A surface made largely of loops, with greasy side chains scattered among acidic ones, poses a chemical problem: a binder must cover the hydrophobic groups while leaving the polar ones with partners or water. The target here, conjugal transfer protein TraO from Flavobacteriaceae, presented such a surface to a 72-residue minibinder.

Target sequence: MKKIVCILMLSVQALCFSQESSLGISGGYTTNGFGVQAGYYNTLTDTGELQITLFASVAEEKTPFVDIPYNDISLNVGYFYKLVQDRYNRFHLALGGGGLVGYEVLNGGNNELDNGALVDGESKLIYGGFVGGELVYFISDTFALMGVANEFYHLNSDIGNLSFYGGLGVKYTLF

Starting binder: DPNRLFVKFKQYMDGNRKHIILTFYGASKKRLEEVRDFYLDKFLKYVEDNPGKDPEFRYELTDTELIITQII

Nothing was measured at the bench; every structure and outcome below was computed.

At the outset, the binder's first strand formed backbone hydrogen bonds with target Leu118, Asp120 and Asp158, while its first helix and fourth strand met target Pro64 and Phe65. Each step made replacements in the binder and was compared with the reference, the best design up to that point.

## Step 1: K8H, Q11F, L22W, R31S

Predicted affinity fell with K8H, Q11F, L22W and R31S. The new aromatic rings added packing around target Thr63, but the binder lost Lys8's salt bridge to Glu122, Gln11's hydrogen bonds to Glu61, Asp158 and Ile159, and Arg31's bond to the Asn115 backbone. The packing may not have repaid these polar losses, though no single replacement could be blamed.

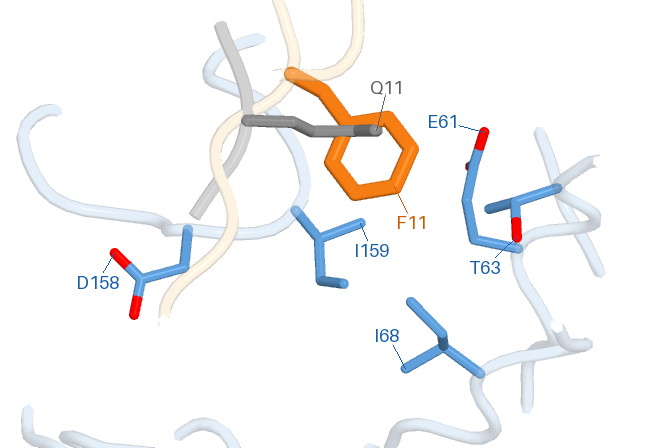
Q11F beside target Glu61, Thr63, Ile68 and Ile159, with the old side chain gray, the new one orange and target residues blue. Throughout, dashed lines are the polar contacts of just the one model drawn; the text goes by what most predictions agree on, which may be fewer bonds.

## Step 2: Y46W

Y46W left predicted affinity about level and was not kept. Both rings at this helix position lay against target Pro64 and Phe65, suggesting that tyrosine already covered the available surface.

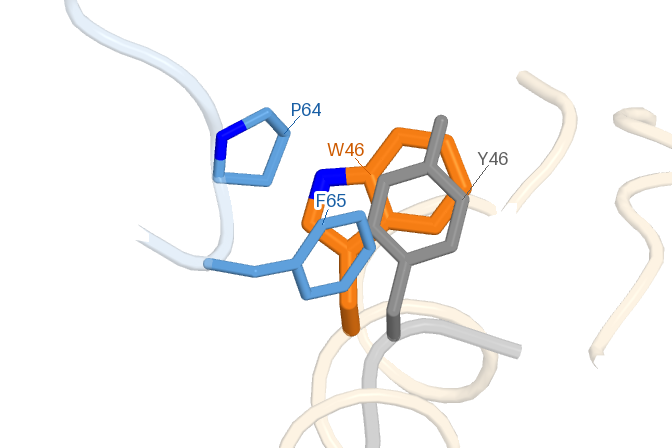
Y46W with target Pro64 and Phe65.

## Step 3: Y39W

With Y39W, the design was about as likely to bind, by the model. On the binder's helix, Tyr39 had only grazed the target, whereas tryptophan settled against target Phe65 and Leu113. Closer contact brought no evident benefit, and tyrosine stayed.

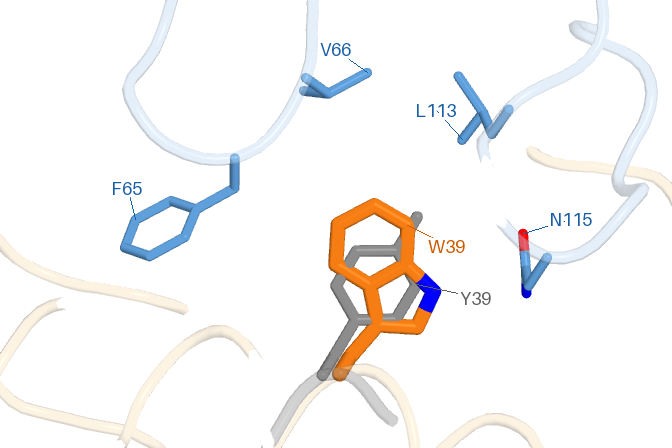
Y39W among target Phe65, Val66, Leu113 and Asn115.

## Step 4: V7I, K18R

V7I and K18R raised predicted affinity and together entered the reference. On the binder's second strand, Lys18 had scarcely reached target Glu61; arginine formed a salt bridge with it, hydrogen-bonded to the Lys62 backbone and leaned on Thr63. Binder Ile7 retained contact with target Leu113 and Val119, although this model lacked valine's Ala117 contact and backbone bonds. Arginine's longer reach and additional hydrogen-bond donors offered a plausible explanation, but neither replacement was tested alone.

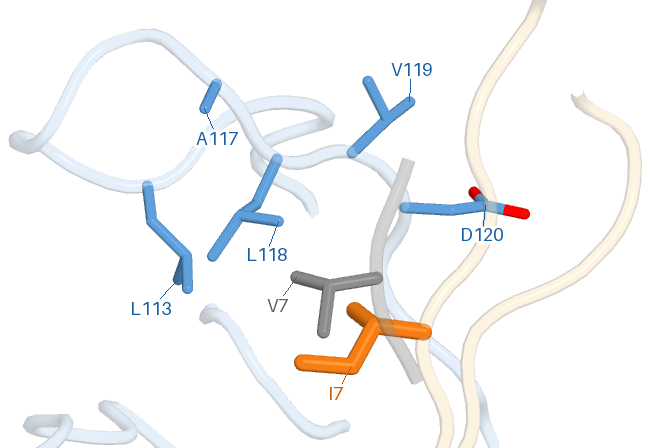
V7I beside target Leu113 and Ala117 through Asp120.

## Step 5: L22I

Predicted affinity dropped sharply after L22I. Both isomers touched target Val66 from the second strand, so the contacts did not explain the loss. Branching nearer the backbone may have disturbed the binder's own packing.

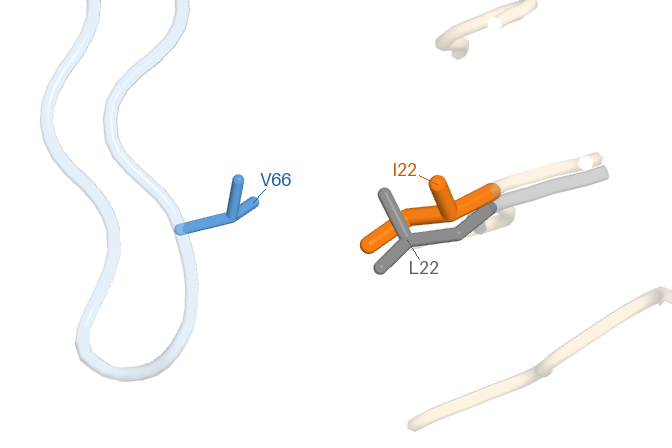
L22I next to target Val66.

## Step 6: F9R

F9R made the design far less likely to bind, by the model. From the first strand, Phe9 had nestled among target Glu61, Thr63, Val66, Ile68, Leu106 and Ile159. The arginine variant could not be placed reliably, probably because this mostly hydrophobic pocket suited a ring much better than a buried charge.

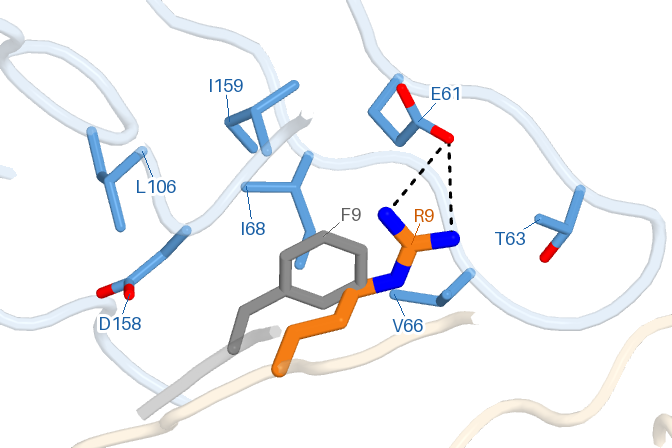
F9R with target Glu61, Thr63, Val66, Ile68, Leu106 and Ile159.

## Step 7: F43M

The helix replacement F43M lowered predicted affinity. Methionine still reached target Phe65, but binder Ile20 lost its contact with that ring. A flexible chain may have supported this hydrophobic cluster less well than a rigid aromatic group.

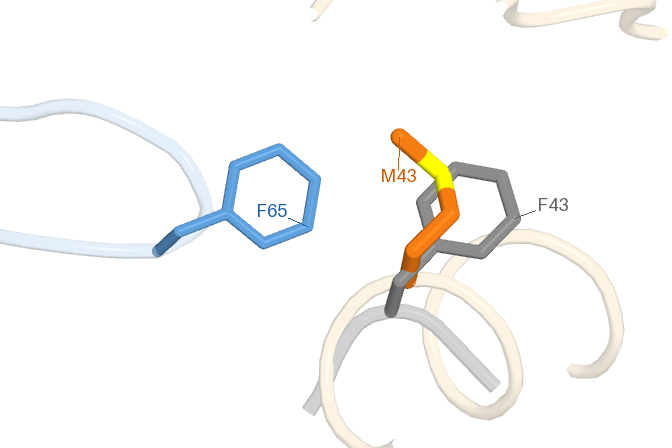
F43M beside target Phe65.

## Step 8: L5W, K8M, Q11S, I72V

Combining L5W, K8M, Q11S and I72V caused a large fall in predicted affinity. In the reference, binder Leu5 touched target Ala117, Lys8 brushed Glu122, Gln11 hydrogen-bonded to Glu61, and Ile72 covered Pro64 and Phe65. The variant had no trustworthy bound arrangement to compare. Shortening residues 11 and 72 might have removed useful contacts, but the cause remained unresolved.

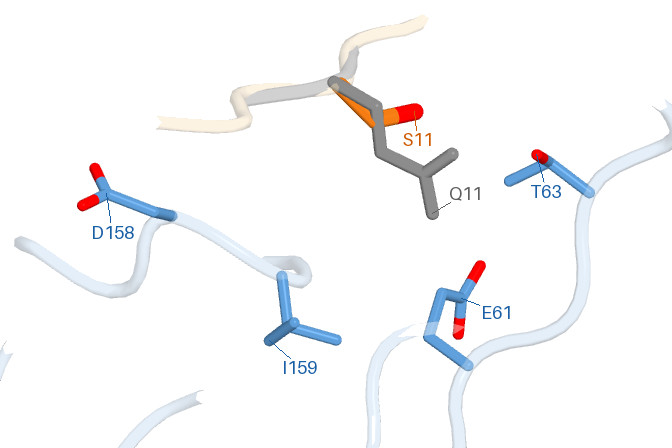
Q11S, with the variant laid onto the earlier pose, near target Glu61, Thr63, Asp158 and Ile159.

## Step 9: Q70F

Predicted affinity rose with Q70F, which was carried forward. Glutamine on the fourth strand already rested against target Phe65, and phenylalanine kept the same partner. The gain belonged to this replacement alone and probably reflected a better chemical match, with a nonpolar ring taking the place of an amide beside an aromatic group.

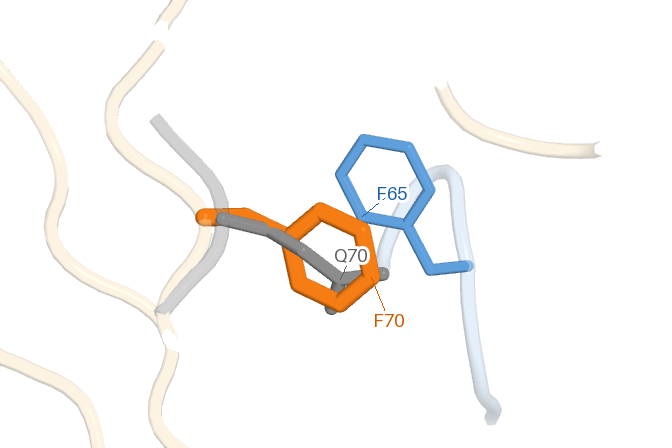
Q70F next to target Phe65.

## Step 10: F6Y, I7V, V35S, D41A

F6Y, I7V, V35S and D41A yielded a design more likely to bind, by the model, and it became the reference. On the helix, Ser35 hydrogen-bonded to target Asn115, where valine had made no lasting contact. Binder Tyr6 lay on target Leu118 as phenylalanine had, and position 41 had no stable partner on the target either way.

The restored Val7 added target Leu113 to the contacts of Ile7, which in this comparison did show its Ala117 contact and backbone bonds. Binder Phe24, Phe38 and Tyr39 also gained contacts, though Arg4 and Tyr39 lost others. Credit went to the set as a whole.

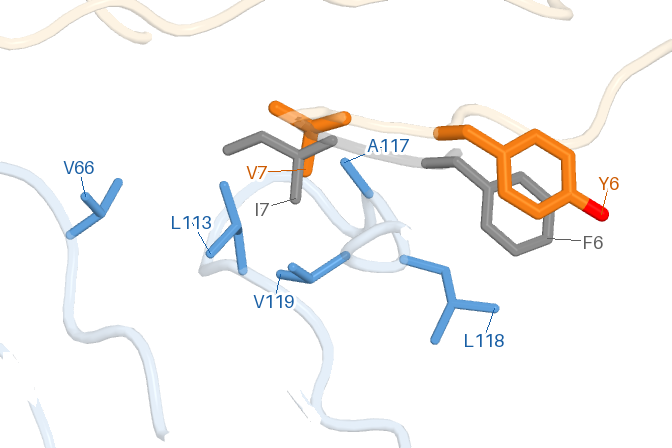
I7V and F6Y with target Leu113, Ala117, Leu118 and Val119.

## Step 11: L5Y, S35L

The pair L5Y and S35L reduced predicted affinity. In the binder's opening loop, Tyr5 kept leucine's contacts and added target Gly116 and a bond to the Asn115 backbone. Binder Leu35, however, could only press against Asn115, without serine's hydrogen bond, and binder Phe24 and Phe38 lost contacts with the same target loop. The extra bulk at either position may have crowded that loop.

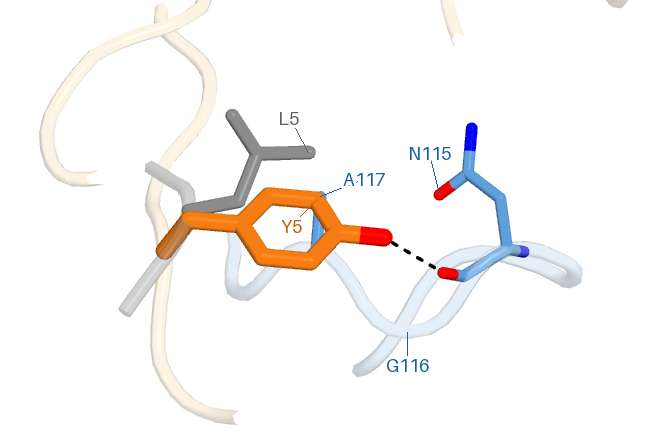
L5Y beside target Asn115, Gly116 and Ala117.

## Step 12: V7N, L22R, F38V, Y39E

After V7N, L22R, F38V and Y39E, the model judged binding much less likely. The original side chains had lain against target Val66 and the loop from Leu113 to Val119; the variant found no convincing placement. Putting polar or charged groups against hydrophobic residues was a likely cost, perhaps compounded by removing the ring at position 38.

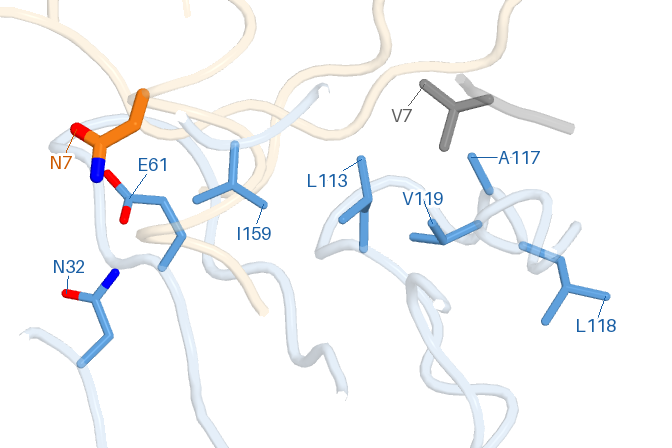
V7N, with the variant laid onto the earlier pose, near target Leu113, Ala117, Leu118 and Val119.

## Step 13: R31V

R31V made little difference to predicted affinity, and the reference kept arginine. Valine gave up the hydrogen bond from this helix position to the backbone of target Asn115, which suggested that the bond contributed little.

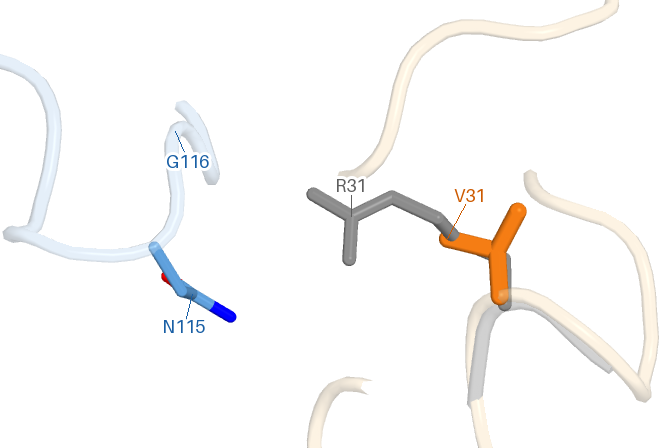
R31V near target Asn115 and Gly116.

## Step 14: L5F, V7F, I20K, Y39K

Predicted affinity declined with L5F, V7F, I20K and Y39K. The binder shifted, its Phe7 reaching target Val66 and Ile68 while its Phe9 lost Val66 and Leu106. Binder Lys20 traded packing against target Thr63 and Phe65 for a Glu61 salt bridge and a bond to the Lys62 backbone, and binder Phe5 and Lys39 made only glancing contacts. The new interactions apparently came at the expense of better ones.

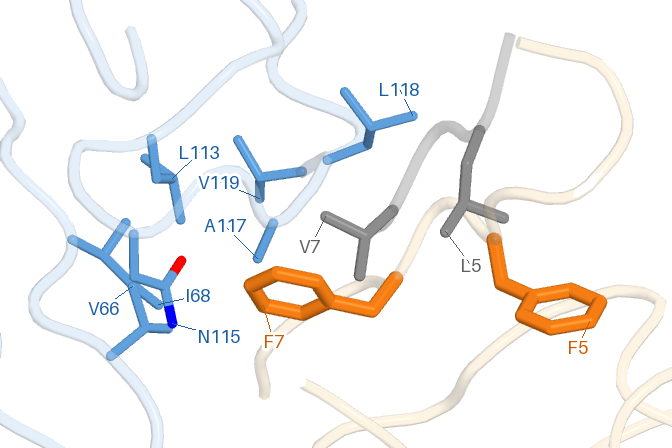
V7F and L5F with target Val66, Ile68, Leu113, Leu118 and Val119.

## Step 15: V7Y, L22W, R31Y, Y39H

V7Y, L22W, R31Y and Y39H sent predicted affinity steeply down. The backbone bonds of binder residue 7 moved from target Leu118 and Asp120 to Asp120 and Glu122, a slip of two residues. Binder Trp22 added target Ile68, Tyr31 lay against Asn115 without arginine's hydrogen bond, and His39 hardly reached Val66. Tyrosine may have been too large for valine's niche, though the other replacements could also have driven the shift.

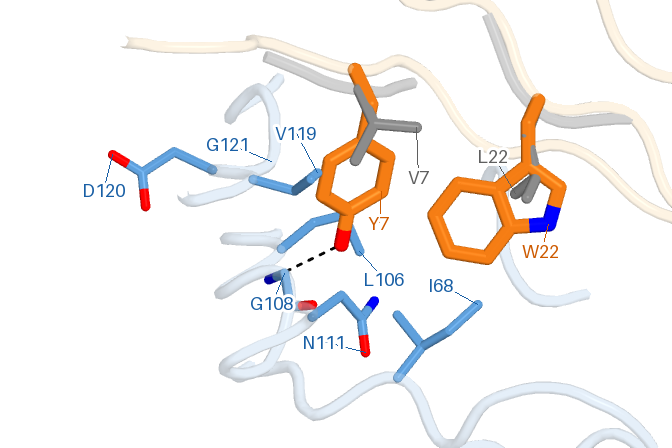
V7Y and L22W, with the old binder laid onto the new pose, near target Ile68, Leu106, Gly108, Val119 and Asp120.

## The resulting design

The best design came from step 10 and carried F6Y, K18R, V35S, D41A and Q70F, with position 7 back at valine. By the model, it was far more likely to bind than the starting design, and its interface was predicted with confidence.

Final binder: DPNRLYVKFKQYMDGNRRHIILTFYGASKKRLEESRDFYLAKFLKYVEDNPGKDPEFRYELTDTELIITFII

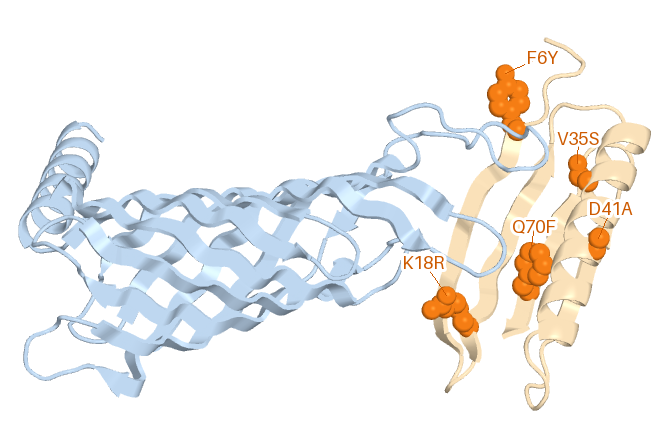
The whole final complex, with the target pale blue, the binder pale orange and side chains that differ from the start as orange spheres.

The predictions favored a first strand whose backbone paired with target Leu118, Asp120 and Asp158. Along it, the binder did best with a compact hydrophobic residue at position 7, phenylalanine in the pocket at 9, and glutamine at 11 bonding to target Glu61. Around target Phe65, they favored a nonpolar cluster of binder Ile20, Phe43, Tyr46, Phe70 and Ile72, with leucine at 22 against target Val66. Binder Ser35 and Arg18 had support only from combined replacements, and Arg18's salt bridge was absent from the final interface.

The predictions argued against charge at position 9, isoleucine at 22 and methionine at 43. Less directly, they disfavored large rings at 7, bulk near target Asn115, and any new contact gained by displacing the first strand or loosening the cluster around target Phe65.